Tuning a nanobody against a Halomonas DUF2591 protein

An arginine on one of the target's strands is the landmark of this site, offering both a positive charge and a long side chain to lie against. The target is a DUF2591 domain-containing protein from Halomonas, possibly just one domain of it, and the binder is a 126-residue nanobody. Every structure here, like every gain, loss or tie, is computed rather than measured.

Target sequence: MRVRELEGAALDWAVAQVTGIELDIIGMPNGAQHIGLKGRTSDGWPDVYSPSTDWSQGGPLIEQHLIELHTHTGQQYGEHERWYAVCPVSATGARCSLGPTPLVAAMRALVFAKLGAEIDLPEGLK

Starting nanobody: EVQLVESGGGLVQAGDSLRLSCTASGRTSSIADMAWFRQAPGKEREFVSVIRRSDGRTDYADSVRGRFSISADSAKNTVYLQMNSLKPEDTAVYYCAVSKYDVFIDDVEVDDFTHWGQGTQVTVSS

A model of the two together, with the target as the first chain:
């Protein structure tokens, strides 16, 4: 699947592949998918891994990887492209990604920079 | 910000040549790489050619190599695409794009480019 198309649990799973955090895929009663931290619970429920929507989780990754955040405001760009993020790869090279939010753009850029433009998703995350 | 305006599209016959231009304006001092992409109906936007502003390095998609030539006039903030031996398969909207970061010239991805023109239509009839 193209990294620029990743969102929600699929994107969060891809971020975990960069960070090495072990996960479980969690189905919710409403049919939504979430990613749980393996072996960690709060109030009897698995701790959710959601760096693409939770600033407390995504923010440290932005800081650690020196990710730049930029608004993307031209009339030709839709709401799904309101932000772009830049993740350095080397002293002279970087990768970019677009997203509807700063965290989505940043997490896509991180995954793109570390894992490439395409990633294989687990069966339950399509 | 950076604004991009493409020109030179039109209707031509197979075997003809056409030259596209793209002029950048606004905050152009930070432009690192300039590229052409194209999108045919029902297809994804695909890479055509790229030129690095600082040293003139270029690359091309395999489908156009030997037929298309990219060049730049750095003083005018303009990139050109000379398209020779046009085929009906070259029919598409052609987009100019820029990156403010050195992309990987030999591994160009659409996601590496953050600012885009509105496109110019090229139609090649048989």
């Amino acid at each position: 699947m193209r990294v620029r198309e990743l969102e929600g649990a699929a994107l969060d799973w891809a971020v975990a592949q960069v960070t090495g955090i072990e996960l479980d895929i969690i189905g919710m009663p409403n049919g939504a998918q979430h990613i749980g931290l393996k072996g960690r619970t709060s109030d009897g429920w698995p701790d959710v891994y959601s760096p693409s929507t939770d600033w407390s989780q995504g923010g440290p990754l932005i800081e650690q990887h020196l990710i730049e955040l930029h608004t993307h405001t031209g009339q030709q760009y839709g709401e799904h492209e309101r932000w772009y993020a830049v993740c350095p790869v080397s002293a002279t090279g970087a990768r970019c990604s677009l997203g509807p939010t700063p965290l989505v753009a940043a997490m896509r850029a991180l995954v793109f920079a570390k894992l490439g433009a395409e990633i294989d998703l687990p069966e339950g995350l399509k | 910000e950076v604004q991009l305006v493409e020109s030179g599209g039109g209707l031509v016959q197979a075997g003809d040549s056409l030259r596209l231009s793209c002029t950048a304006s606004g905050r152009t001092s930070s432009i690192a790489d300039m590229a052409w992409f194209r999108q045919a109906p029902g297809k994804e936007r695909e890479f055509v050619s790229v030129i690095r502003r600082s040293d003139g390095r270029t690359d091309y998609a395999d489908s156009v190599r030997g037929r298309f030539s990219i060049s730049a006039d750095s003083a005018k903030n303009t990139v050109y695409l000379q398209m020779n031996s046009l085929k009906p398969e070259d029919t598409a909207v052609y987009y100019c794009a820029v990156s403010k970061y050195d992309v990987f010239i030999d591994d160009v991805e659409v996601d590496d480019f953050t600012h885009w023109g509105q496109g110019t239509q090229v139609t090649v009839s048989s």

Numbering runs sequentially along each chain, without an antibody scheme. The arginine is target R95, and the nanobody meets it with CDR3, the loop where all the mutations below lie. At the start, binder D107 and D112 form salt bridges with R95, and binder F104 rests against it. Binder E109 and D111 pair with target R2 and R4, respectively. Each variant is compared with the reference, the best design so far.

What happens when the binder goes from Y to F at position 101? The variant ranks higher and becomes the reference. Tyrosine hydrogen-bonds to target E68 and H70, whereas phenylalanine, lacking the hydroxyl, lies against target V86, A94, R95 and C96. Binder D102 and D112 gain hydrogen bonds to the backbone of target A94 and C96, respectively, suggesting that the loop settles closer to this strand.

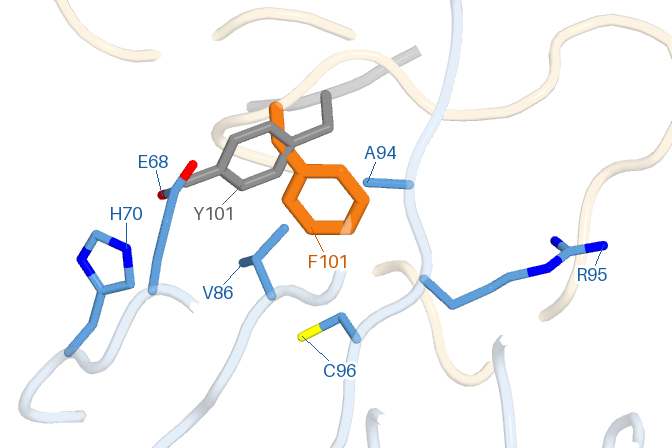
Y to F at position 101, with the old side chain gray, the new one orange, and target E68, H70, V86, A94, R95 and C96 blue. Only one of the repeated predictions is pictured each time, with dashes for its possible hydrogen bonds; the description keeps to bonds found in a majority of the models.

How does a charge reversal fare, D to R at position 112? It is predicted to bind far worse. The aspartate pairs with target R95 and bonds to the backbone of target C96. With arginine the model finds no reliable placement, plausibly because both interactions are lost and like charges meet.

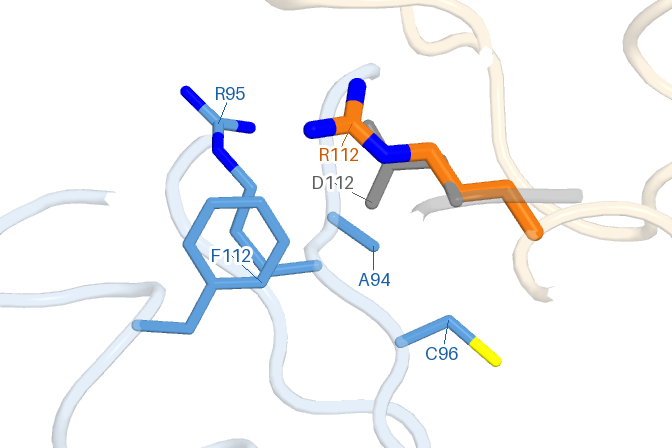
D to R at position 112, with target A94, R95, C96 and F112.

What about D to L at position 111 together with T to A at position 114? The pair ranks far lower. Leucine still touches target R4 but cannot form the aspartate's salt bridge, although binder E44 picks one up. Alanine keeps threonine's contacts with target H72 and Y84. The lost charge is a suspect, but neither mutation is tested alone.

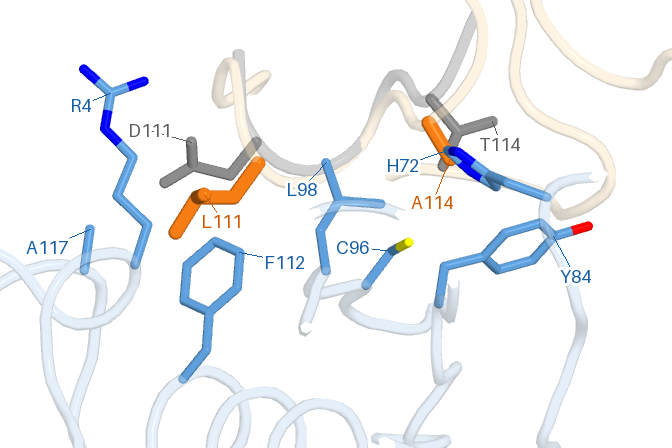
D to L at position 111 and T to A at position 114, with target R4, H72, Y84 and F112.

Does V to T at position 103 make a difference? The predicted effect is neutral, and the reference stays. Valine only grazes target T92, and the similarly sized threonine grazes target T92 and A94, so its hydroxyl seems to have little to work with.

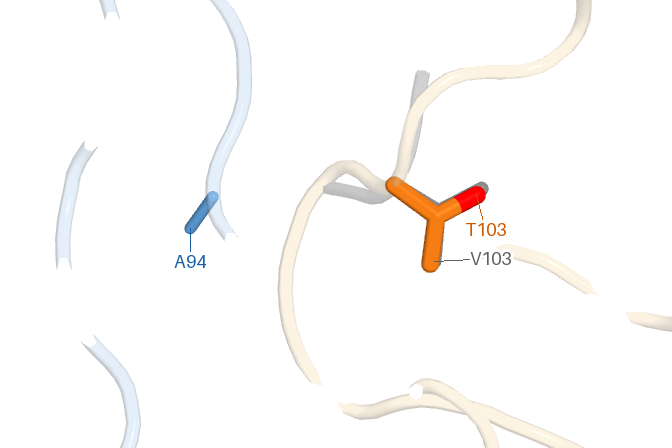
V to T at position 103, with target A94.

What follows from D to N at position 111? The variant is less likely to bind, by the model. Asparagine stays against target R4 but loses the salt bridge and the contact with target F112. Since the side chains are nearly the same shape, the charge probably matters.

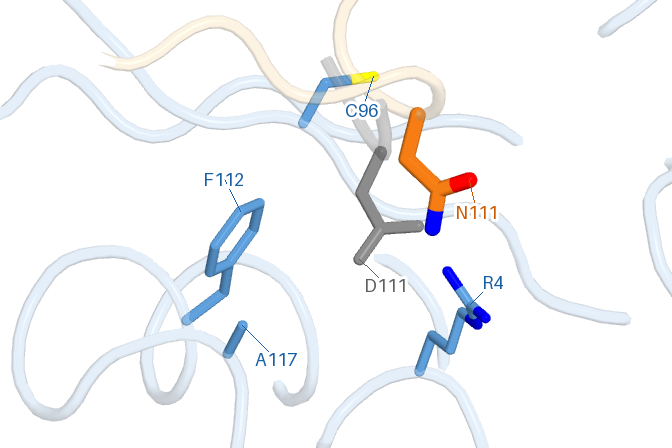
D to N at position 111, with target R4, C96, F112 and A117.

How is an aromatic ring received, with D to Y at position 112? The predicted effect is strongly negative. No trustworthy pose emerges, so there are no new contacts to read. Presumably a bulky, neutral ring cannot replace a small carboxylate that engages target R95 and C96.

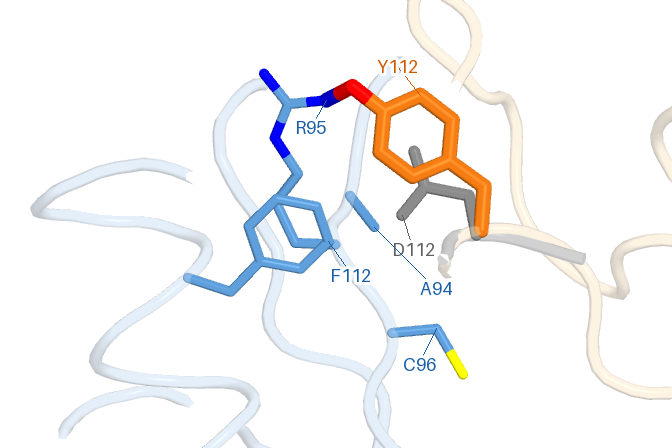
D to Y at position 112, with target A94, R95, C96 and F112.

What does F to I at position 101 do? It ranks lower. Isoleucine still reaches target V86, A94 and R95 but misses C96, and binder D102 and F104 lose their hold on target A94. A branched side chain apparently supports the loop less well than the flat ring.

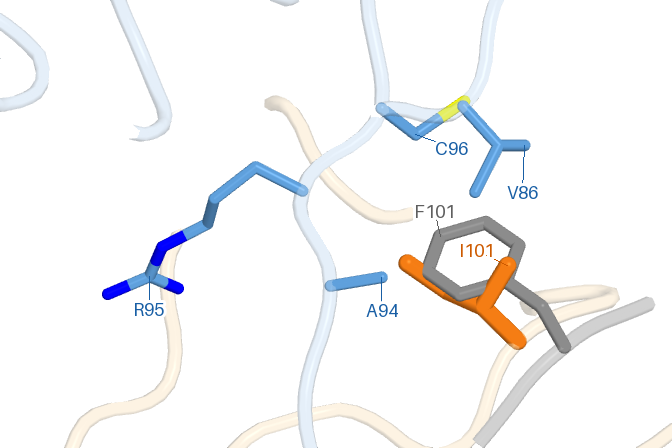
F to I at position 101, with target V86, A94, R95 and C96.

And next door, K to Y at position 100? This variant is predicted to bind better and takes over as the reference. Lysine and tyrosine both merely brush target Y84, so the contacts do not explain the gain.

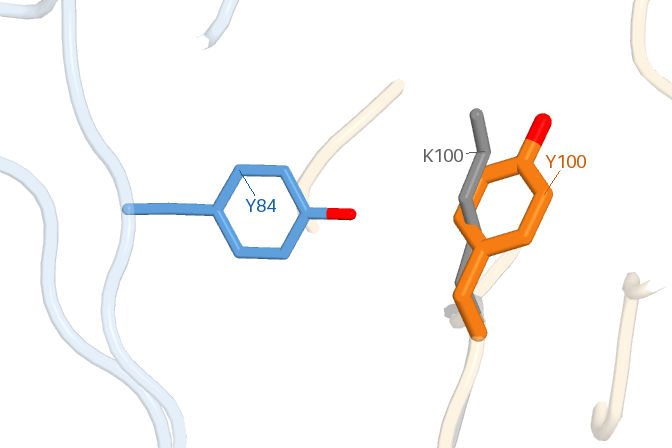
K to Y at position 100, with target Y84.

What comes of combining F to R at position 101 with F to Y at position 104? The design is far less likely to bind, by the model. Arginine forms a salt bridge with target E68 but leaves target A94, R95 and C96. Tyrosine keeps the old ring's contacts with target V89, G93 and R95 but loses A94. Either retreat from the strand could contribute.

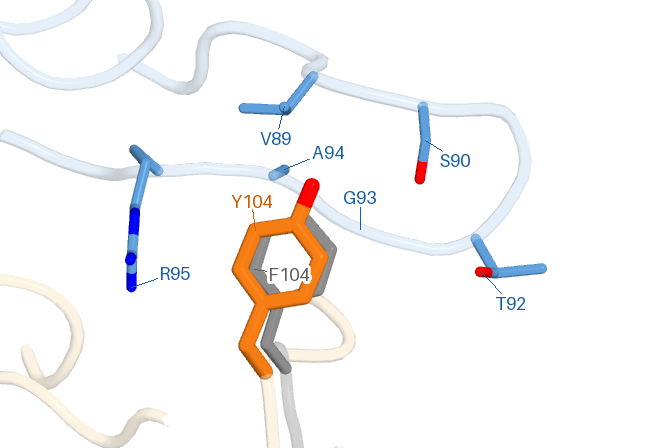
F to Y at position 104, with target V89, G93, A94 and R95.

Where does H to K at position 115 land? It ranks far lower. Histidine nestles against target H72, Y77 and Y84. Lysine gives up Y84 and adds a hydrogen bond to the backbone of target T73. A ring may suit these aromatic neighbours better than a flexible, charged chain.

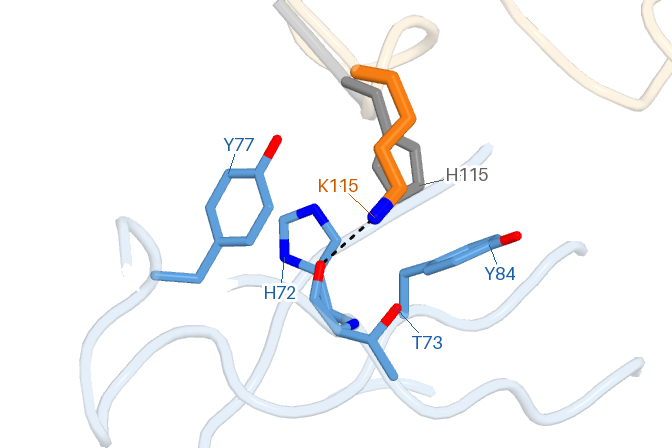
H to K at position 115, with target H72, T73, Y77 and Y84.

What does a larger ring bring, with F to W at position 101? Predicted binding is far worse. Tryptophan touches target E68, Y84 and V86, abandoning the target stretch from A94 to C96, and binder D112 loses its hydrogen bond there. The ring may be too large for phenylalanine's place.

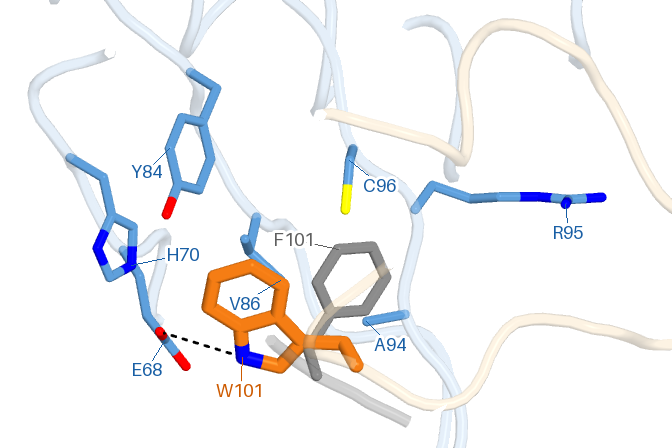
F to W at position 101, with target E68, Y84, V86, A94, R95 and C96.

Does the length of the acid matter, with D to E at position 111? The ranking is about the same, so aspartate stays. Both acids form salt bridges with target R2 and R4 and lean on target F112, which suggests that charge counts for more than length here.

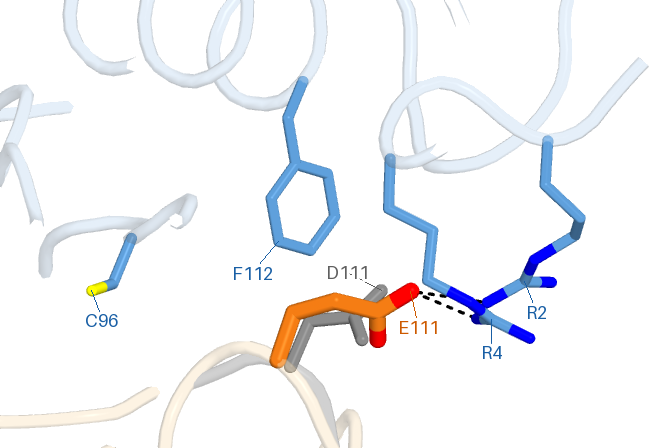
D to E at position 111, with target R2, R4, C96 and F112.

How do F to G at position 104 and D to Q at position 111 act together? Their predicted effect is strongly negative. Glycine removes the ring that covers target V89, G93, A94 and R95, leaving only a faint touch on A94. Glutamine loses the salt bridges to target R2 and R4. Both losses look costly, but their shares cannot be separated.

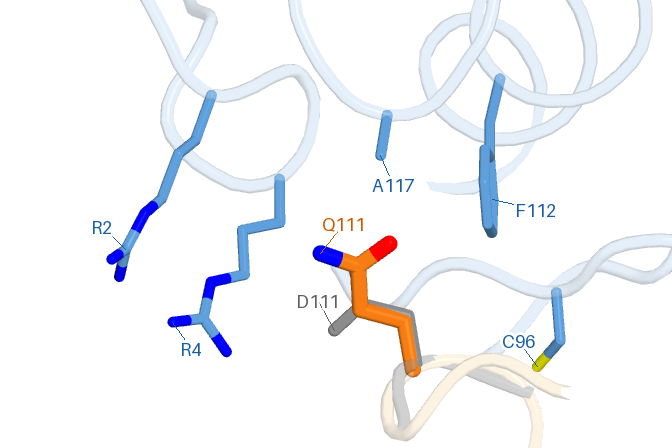
D to Q at position 111, with target R2, R4 and F112.

What is the result of F to L at position 101? The variant ranks far lower. Phenylalanine's fit against target V86 and A94 to C96 gives way to a complex the model cannot place with confidence. Hydrophobicity alone seems insufficient, though the contacts cannot say why leucine fares worse than isoleucine.

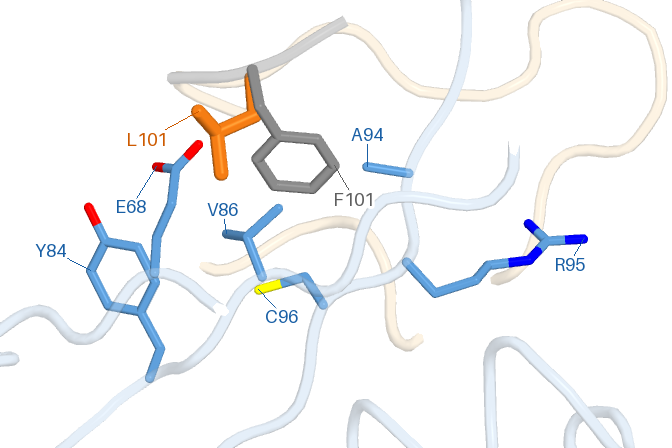
F to L at position 101, with target V86, A94, R95 and C96.

How does the interface respond to T to I at position 114? The nanobody is predicted to bind worse. Isoleucine touches more of the target, adding C96 and L98, but the binder's backbone hydrogen bond to target H72 disappears, as does the bond from binder D112 to target C96. The extra bulk may nudge the loop out of position.

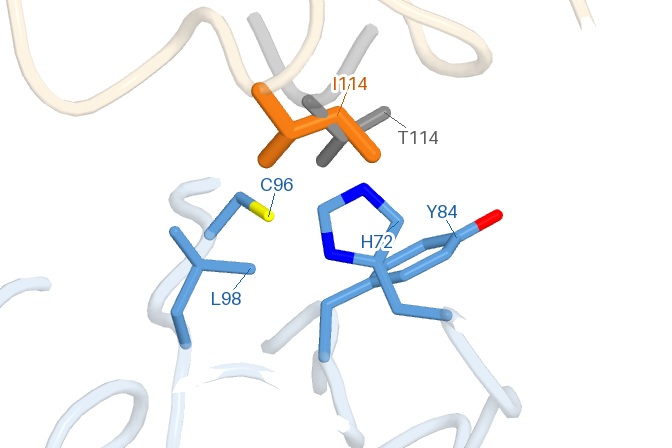
T to I at position 114, with target H72, Y84, C96 and L98.

What if V to T at position 103 is paired with E to F at position 109? The variant is more likely to bind, by the model, and both mutations enter the reference. Threonine remains at the fringe of the interface. Where glutamate touches target F112, phenylalanine spreads across target R95, F112 and A117. Because the threonine alone is neutral in an earlier reference, the ring's broader packing is the likelier cause.

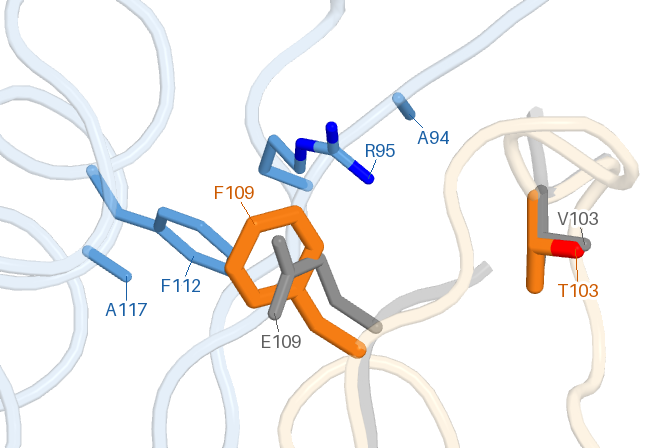
V to T at position 103 and E to F at position 109, with target A94, R95, F112 and A117.

What do serines do, with D to S at position 112 and T to S at position 114? This design ranks far lower and has no dependable pose. Serine cannot supply aspartate's salt bridge to target R95, consistent with the other replacements there, but trimming the threonine beside target Y84 may also contribute.

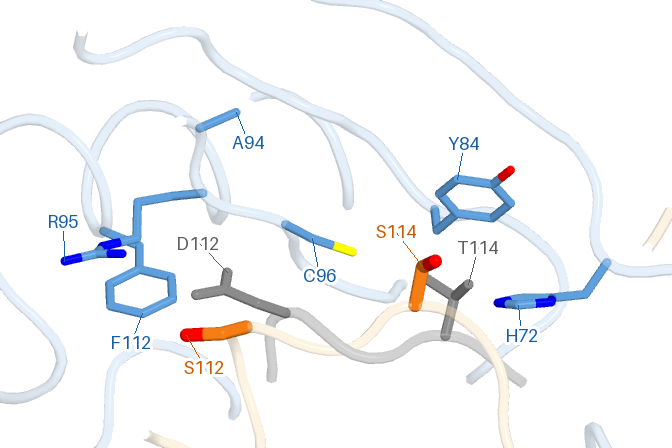
D to S at position 112 and T to S at position 114, with target H72, Y84, R95 and C96.

How does the loop take D to P at position 102? Predicted binding is essentially unchanged, and the reference is kept. The hydrogen bond to target A94 runs backbone to backbone and survives with proline, which probably explains the tolerance.

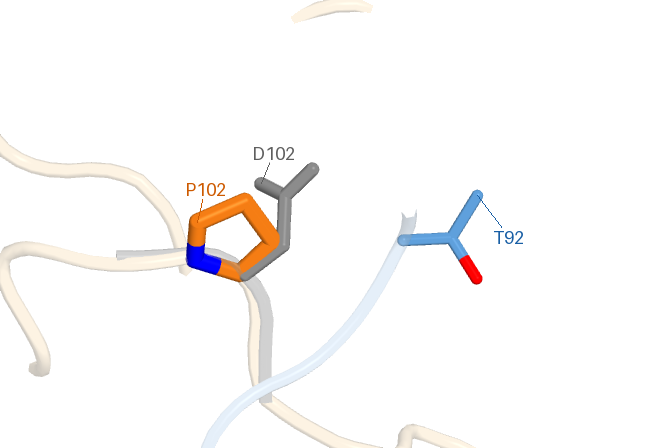
D to P at position 102, with target T92.

The best design overall carries K to Y at position 100, Y to F at position 101, V to T at position 103 and E to F at position 109. It ranks far higher than the start, and its interface is predicted with confidence.

Final nanobody: EVQLVESGGGLVQAGDSLRLSCTASGRTSSIADMAWFRQAPGKEREFVSVIRRSDGRTDYADSVRGRFSISADSAKNTVYLQMNSLKPEDTAVYYCAVSYFDTFIDDVFVDDFTHWGQGTQVTVSS

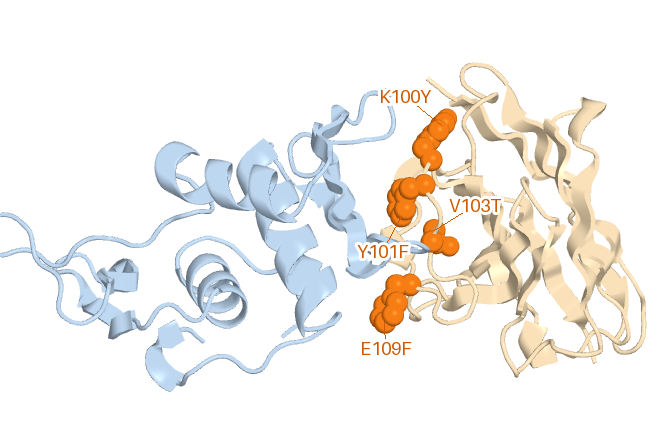
The whole final complex, with the target pale blue, the binder pale orange and the side chains that differ from the start as orange spheres.

The predictions favor a CDR3 that lies along target A94 to C96 and surrounds R95 with rings and acids. In the binder, that means phenylalanine at positions 101, 104 and probably 109, aspartate at 112 alongside the unvaried D107, and either acid at 111 for target R4. Binder T114 and H115 suit the target's aromatic patch of H72, Y77 and Y84. Tyrosine is favored at position 100 for no visible reason, while 102 and 103 tolerate the replacements tried. The predictions argue against removing the charge at 111 or 112, exchanging the plain ring at 101, or placing isoleucine at 114 or lysine at 115, even when the new side chain gains a contact of its own.